# Fitting a minibinder to 8-oxo-dGTP diphosphatase

This site on 8-oxo-dGTP diphosphatase from Bacillota poses a problem of mixed chemistry. Its strands, loops and helical surface set aromatic rings, prolines and valines among polar and charged groups, so a binder must cover nonpolar surface without stranding a charge away from water.

Target sequence: MEHRKNIVVVLKGLILHKGTVLIVQRAPHDEVGGGTWELVGGGMRFGEELEAALIREIEEEVGLTVTVEKVLYAATFQTHPTRQVVILTYLCTSEQHEVILSKEHIHYCWATKDEARQLLPPAIVYDFEKNGVFSLAEWR

Starting 85-residue minibinder: VERYLRRFRRYVRRALRKAKRLGQDVPLLREFLETQYANMVRALRAAEEKGGSLERWFASGMERVRAGVDAFRRGIPAEDAPRFD

Predicted starting complex, target first:
């Protein structure tokens, strides 16, 4: 059997509003990762620009219109023996506070640094520590 | 570092034995785990050099490795295994 391997690009937004960052909890309907907290985002489509793809995903998942400020870091790991993801995490700002979740998520939290450390999975917390994300002055 | 690599190697042996018992694609899983081992060696040595927590890094890396083995074992198509971002 021939193994098809792919690399996909996933965009994540660290969305700031008044000193807190939006994190979301995955719905249990996913086969893997249900109930896990994460940053808002998703896969880019072929032909999309990076920031446009992120803005689209954020609007779809949480109903926010954001400004994309800058890339914070990139990371990569395999999610399956034949699938690798490249994560691009962007700093975003929102004037809006009201979240309207899609069916892909069941809870959200505008989190402080300490809350994010407690709720996010160890791998995401490690990425934040490694890349100085917890040092953002705007994040309480 | 060697203690964590020994723990990882034990995990690999158990995962490959289970895949063999279940008639799964052992060569594919082996390739994956060998790649993860090489990544683990580099990452743990880098963390050691910077004085970081080896246990925390190891736990983080193992979380993702176990999830990849889980996706493989469940027979989830590669395009449907996006659950870790």
């Amino acid at each position: 059997m021939e193994h098809r391997k792919n690399i996909v690009v996933v965009l994540k937004g660290l969305i700031l509003h008044k000193g807190t960052v939006l994190i979301v909890q995955r719905a249990p309907h996913d086969e893997v990762g249900g109930g896990t907290w994460e940053l808002v985002g998703g896969g880019m489509r072929f032909g999309e620009e990076l920031e446009a793809a992120l803005i689209r995903e954020i609007e779809e998942e949480v109903g926010l219109t954001v400004t994309v400020e800058k890339v914070l870091y990139a990371a990569t790991f395999q999610t399956h023996p034949t699938r690798q993801v490249v994560i691009l995490t962007y700093l975003c700002t929102s004037e809006q506070h009201e979240v309207i979740l899609s069916k892909e998520h069941i809870h959200y939290c505008w989190a402080t640094k300490d809350e994010a450390r407690q709720l996010l999975p160890p791998a995401i917390v490690y990425d934040f520590e490694k890349n100085g994300v917890f040092s953002l002055a705007e994040w309480r | 570092v060697e203690r964590y690599l020994r723990r990882f190697r034990r995990y690999v042996r158990r995962a490959l034995r289970k895949a063999k018992r279940l008639g799964q694609d052992v060569p594919l899983l082996r390739e994956f785990l060998e790649t993860q081992y090489a990544n683990m060696v580099r990452a743990l040595r880098a963390a050691e050099e910077k004085g970081g927590s080896l246990e925390r890094w190891f736990a983080s890396g193992m979380e993702r490795v176990r999830a990849g083995v889980d996706a493989f074992r469940r027979g989830i198509p590669a395009e449907d295994a996006p659950r870790f971002d």

Nothing here is measured: structures and binding effects alike are computational predictions. Each variant is made from the incumbent, the best design so far, and replaces it only if predicted to bind better. Target residues are always labelled as such; all others belong to the binder.

## E31R/R74M

E31R/R74M loosens the predicted hold on the target. In helix 2, Glu31 forms a salt bridge with target Lys5, whereas arginine puts like charges together. That repulsion plausibly outweighs the new packing of Met74, in helix 3, against target Val32.

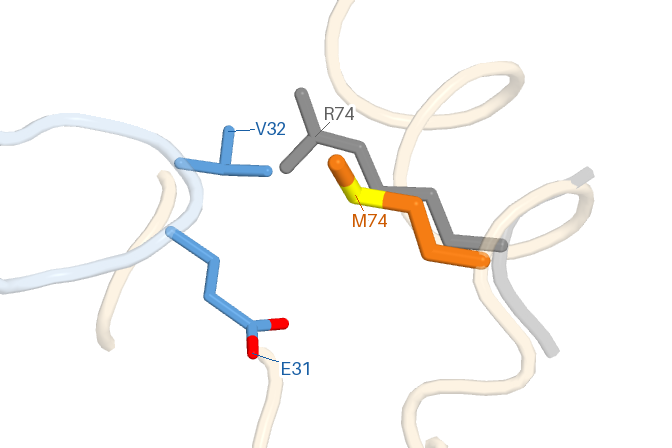
R74M near target Glu31 and Val32, with the old side chain gray, the new one orange and target residues blue. In every panel, a dashed line is a polar contact in that particular model; only those that persist from model to model count as bonds in the text.

## L28V/R83E/F84P

Predicted binding after L28V/R83E/F84P is far worse than the incumbent's. Leu28 in helix 2 spans target His3, Pro81 and Thr82; the shorter valine keeps only the histidine. Both substituted tail residues leave target Val32, and the pose shifts. Lost packing in either region could be responsible.

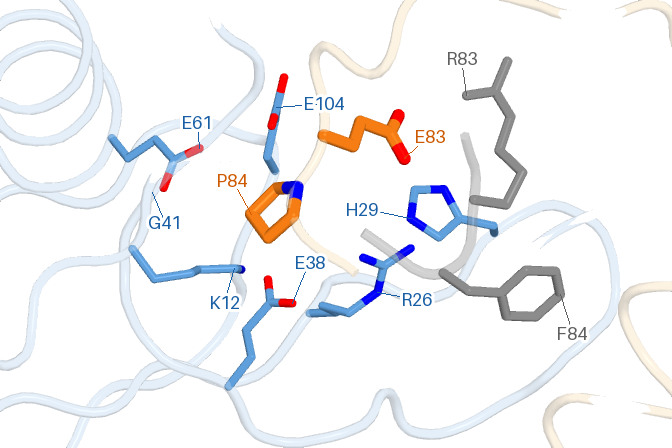
F84P and R83E near target Lys12, Arg26 and Glu38, with the old binder laid onto the new pose.

## F32I/R64M/A81L

For F32I/R64M/A81L, predicted affinity falls sharply, and no reliable bound structure emerges. In the incumbent, Phe32 lies against target Gln78, His80 and Pro81, Arg64 meets target Phe77 and Asp127, and Ala81 makes a backbone hydrogen bond with target Arg83. Which substitution does the damage is unclear.

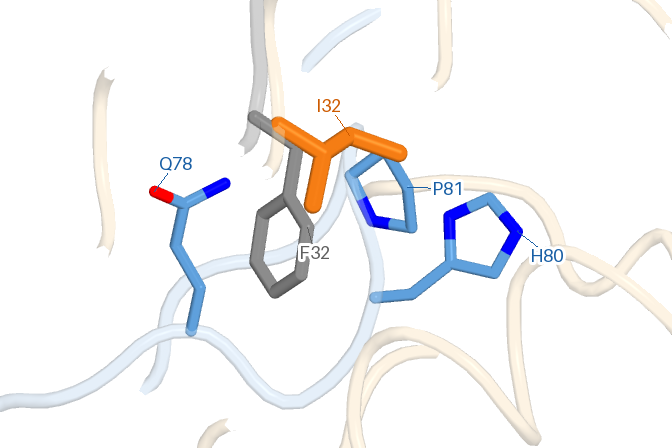
F32I laid onto the earlier pose, beside target Gln78, His80 and Pro81.

## R74A

R74A tightens the predicted hold and is carried forward. Arg74 only grazes target Glu31 and Val32, and alanine makes no lasting contact, but Pro82 now rests against target Arg83. Removing a long, poorly engaged side chain may let the tail settle.

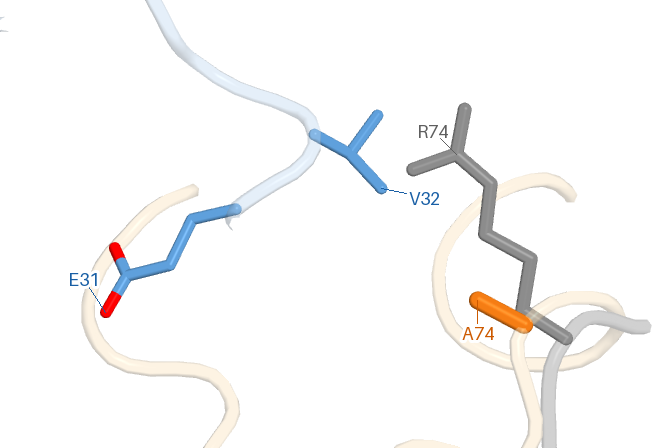
R74A near target Glu31 and Val32.

## K50A

Binding after K50A is predicted to be worse. Neither side chain at this helix 2 position steadily touches the target, yet Trp57 loses its hydrogen bond to target Tyr126. The effect appears indirect, and the local contacts do not explain it.

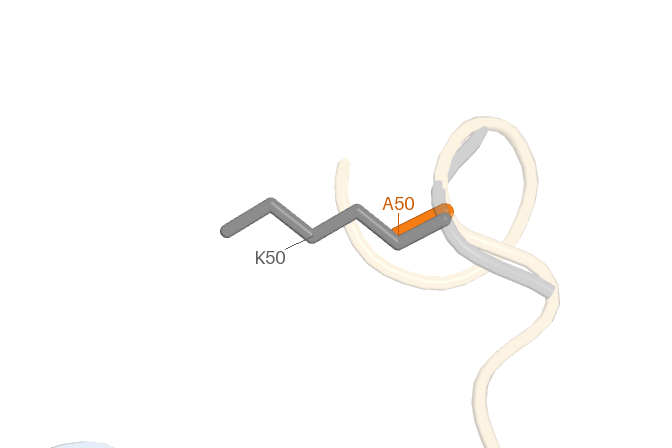
K50A, with no target residue close enough to draw.

## R56N/A71K

With R56N/A71K, both in helix 3, computed affinity drops steeply. Asparagine gives up Arg56's salt bridge to target Glu129, while Lys71 only skims the surface. The tail also loses packing and a salt bridge at target Arg83, and gains elsewhere apparently cannot compensate.

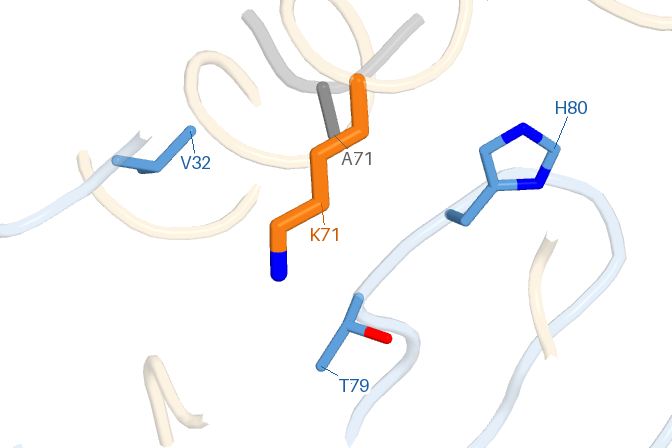
A71K near target Val32, Thr79 and His80.

## Q36L/A81W

Q36L/A81W leaves the modelled hold far looser, with no trustworthy placement of the binder. Leucine cannot reproduce the hydrogen bond from Gln36 in helix 2 to target Gln78. Tryptophan may also be too bulky where the loop at Ala81 approaches target Arg83.

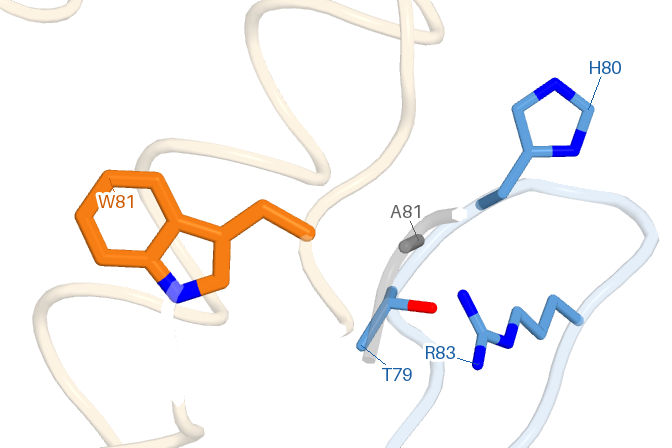
A81W near target Thr79, His80 and Arg83.

## N39E/A46F/V65T

Predicted binding after N39E/A46F/V65T is better, and all three substitutions are kept. None of the old side chains engages the target steadily. Now Phe46 reaches from helix 2 to target Tyr126 and Glu129, Glu39 brushes target Thr76 and Phe77, and Thr65 stays unengaged.

The ring's added packing is the likeliest benefit, though it is not tested alone. The pose also shifts, costing hydrogen bonds from Gln36, Trp57 and Glu63, so a design can lose polar contacts and still improve.

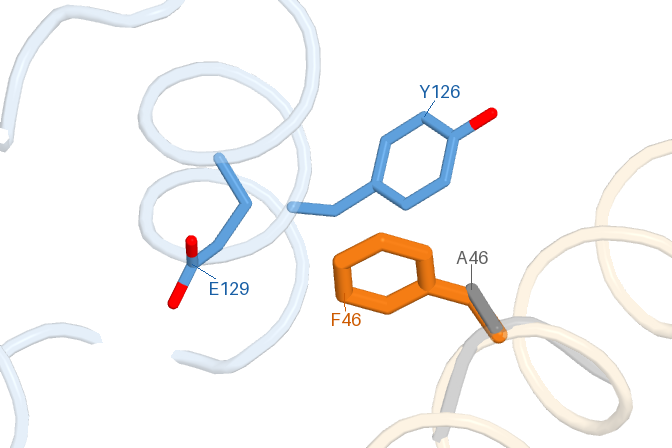
A46F near target Tyr126 and Glu129, with the old binder laid onto the new pose.

## F32I/R83K/F84M

For F32I/R83K/F84M, expected affinity falls greatly, and the complex cannot be modelled with confidence. The incumbent's Phe32 covers target Gln78 through Pro81, while binder Arg83 and Phe84 meet target Arg83 and Val32, respectively. Both variants containing F32I fare alike, suggesting that a branched side chain cannot replace this flat ring, although neither isolates it.

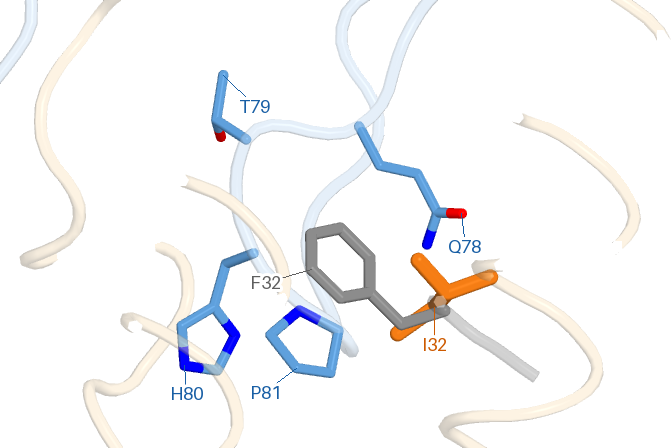
F32I beside target Gln78, Thr79, His80 and Pro81.

## F32Y/E63D/A78Y

F32Y/E63D/A78Y weakens the predicted hold. Tyr32 retains most of the ring's contacts but loses target Thr79, and the shorter Asp63 in helix 3 lets go of target Val32. Loop position 78 trades target His80 and Thr82 for target Val8 and Arg83. Each change could contribute.

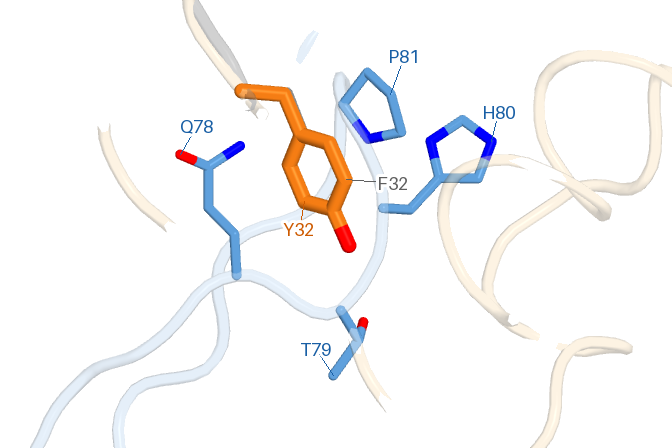
F32Y beside target Gln78, Thr79, His80 and Pro81.

## G52F/D80L/P82D

Computed binding after G52F/D80L/P82D is better, making this variant the incumbent. Where glycine offers no side chain, Phe52 reaches from its loop to target Val125, joined by Trp57. Position 82 exchanges packing against target Val32 for a hydrogen bond to target Thr79 and a salt bridge with target Arg83. Position 80 remains unengaged. Nonpolar burial and charge pairing may both help.

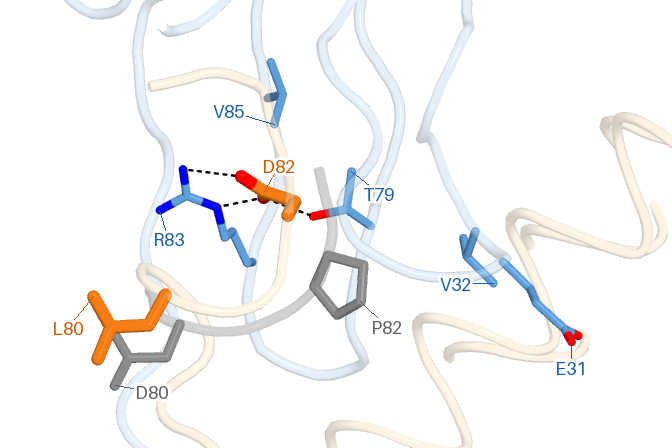
P82D and D80L near target Val32, Thr79 and Arg83.

## D25E/D85E

For D25E/D85E, predicted affinity falls. Each loop residue keeps its charge and grows by one methylene group. Position 25 still lies against target His3, and position 85 still lacks a stable partner, so the contacts leave this loss unexplained.

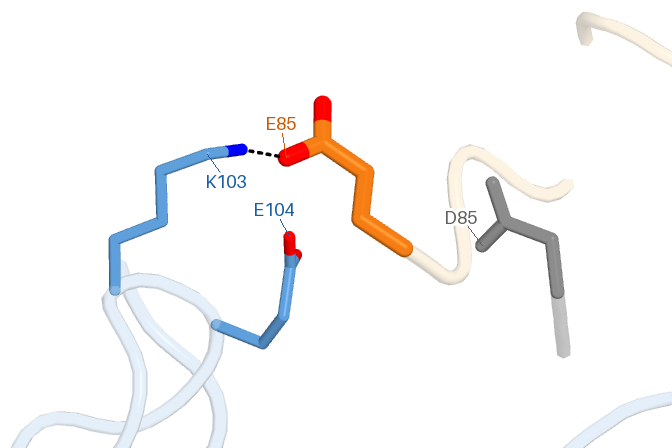
D85E near target Lys103 and Glu104, with the old binder laid onto the new pose.

## L28V/R64H/E79K

L28V/R64H/E79K leaves the computed hold much looser. Val28 scarcely reaches target His3 and Pro81, which leucine covers. His64 keeps target Phe77 and adds a hydrogen bond to the backbone of target Gln78, while position 79 loses its faint contact with target Arg83. The pose shifts, and Thr35's hydrogen bond to target Gln78 breaks. Shortening Leu28 is again a suspect.

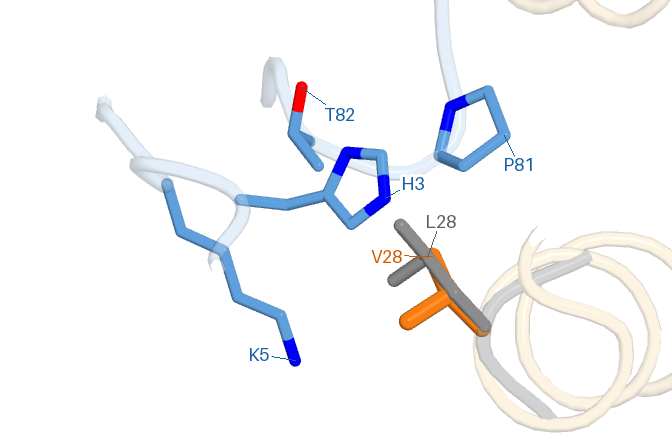
L28V near target His3, Lys5, Pro81 and Thr82.

## L28E/E31N/E79D

Modelled binding after L28E/E31N/E79D is worse. Glu28 touches target His3 and Thr82 but loses target Pro81, and neutral Asn31 forfeits the salt bridge to target Lys5. Position 79 stays marginal. Together with E31R, this suggests that the target lysine favors an acidic partner.

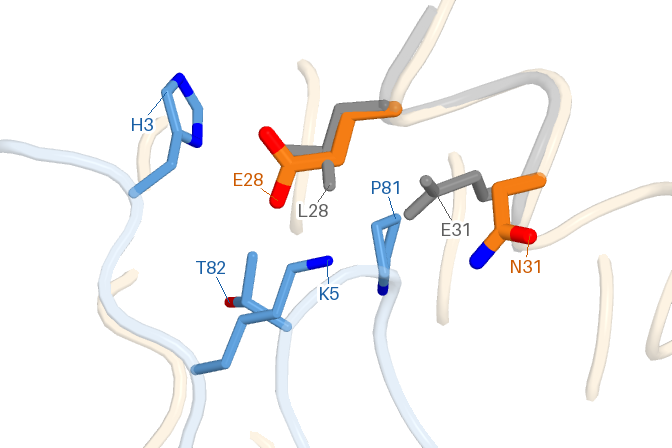
L28E and E31N near target His3, Lys5, Pro81 and Thr82.

## K18E

With K18E, predicted affinity stays about level, so the incumbent stands. Neither residue at this helix 1 position engages the target, which may be why charge reversal is tolerated. The tail rearranges, gaining backbone hydrogen bonds at Ala81 and losing Asp82's salt bridge.

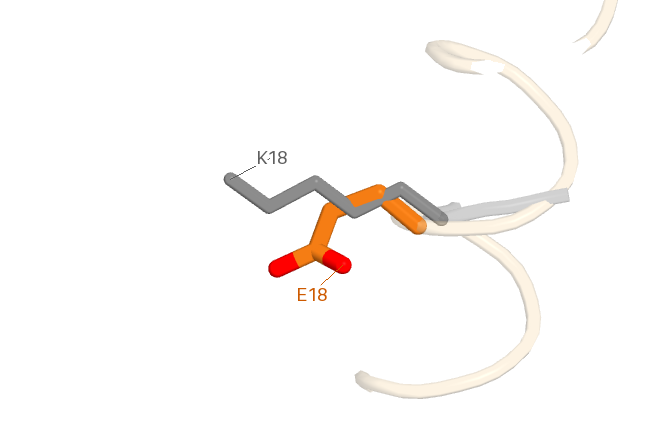
K18E, with no target residue close enough to draw.

## F32Y/F46E/W57F

F32Y/F46E/W57F greatly loosens the predicted hold. Tyr32 again loses target Thr79. Glu46 gives up the ring's packing against target Tyr126 and Glu129, and Phe57 keeps target Tyr126 but lacks tryptophan's reach to target Pro122 and Val125. Uncovering this helical patch probably accounts for part of the loss.

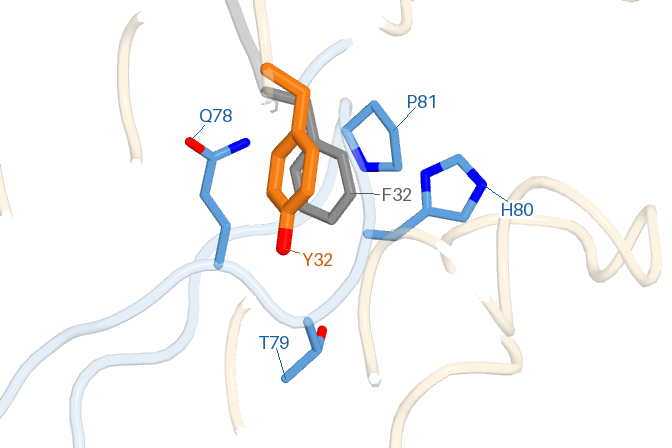
F32Y beside target Gln78, Thr79, His80 and Pro81.

## F72Y/R73L

Binding after F72Y/R73L is predicted to be better, and both helix 3 substitutions are kept. Tyr72 retains phenylalanine's contacts with target His80 and Pro81 and adds target His3; position 73 has no steady partner before or after. The tail rearranges just as it does with K18E, which brings no gain, so tyrosine's longer reach is a more plausible, though unproven, explanation.

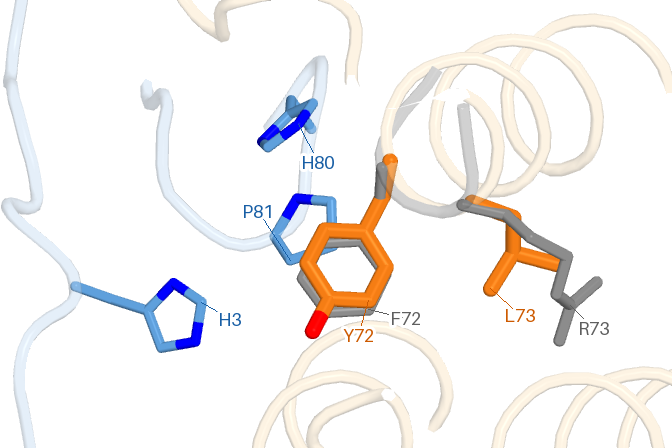
F72Y and R73L near target His3, His80 and Pro81.

## The resulting design

The overall best design combines N39E/A46F/G52F/V65T/F72Y/R73L/R74A/D80L/P82D. It is predicted to bind far better than the start, through a confidently modelled interface.

Final sequence: VERYLRRFRRYVRRALRKAKRLGQDVPLLREFLETQYAEMVRALRFAEEKGFSLERWFASGMERTRAGVDAYLAGIPAELADRFD

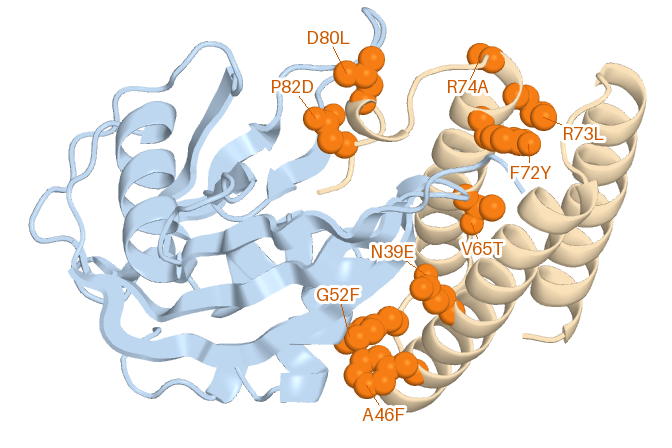
The whole final complex, with the target pale blue, the binder pale orange and side chains that differ from the start as orange spheres.

## What this target wants from a binder

The predictions favor broad packing over two patches, though most positions are tested only in combination. Around target His3 and Gln78 through Thr82, they favor leucine at binder position 28, phenylalanine at 32 and tyrosine at 72. Over target Pro122, Val125 and Tyr126, they favor the large aromatic side chains of the binder's Phe46, Phe52 and Trp57.

Polar contacts border these patches. The models favor an acid at position 31 for target Lys5 and an acidic tail near target Arg83, whose final salt-bridge partner is the binder's Asp85. They also retain Thr35's hydrogen bond to target Gln78 and Arg56's bonds to the backbone of target Gln118 and Leu120. Alanine is preferred at 74 and appears to suit 78 and 81, where the loop runs close to the target.

The predictions argue against shortening Leu28, replacing Phe32 even with tyrosine, shrinking the aromatic side chains over the helical patch, placing positive charge beside target Lys5, or adding bulk at Ala78 or Ala81.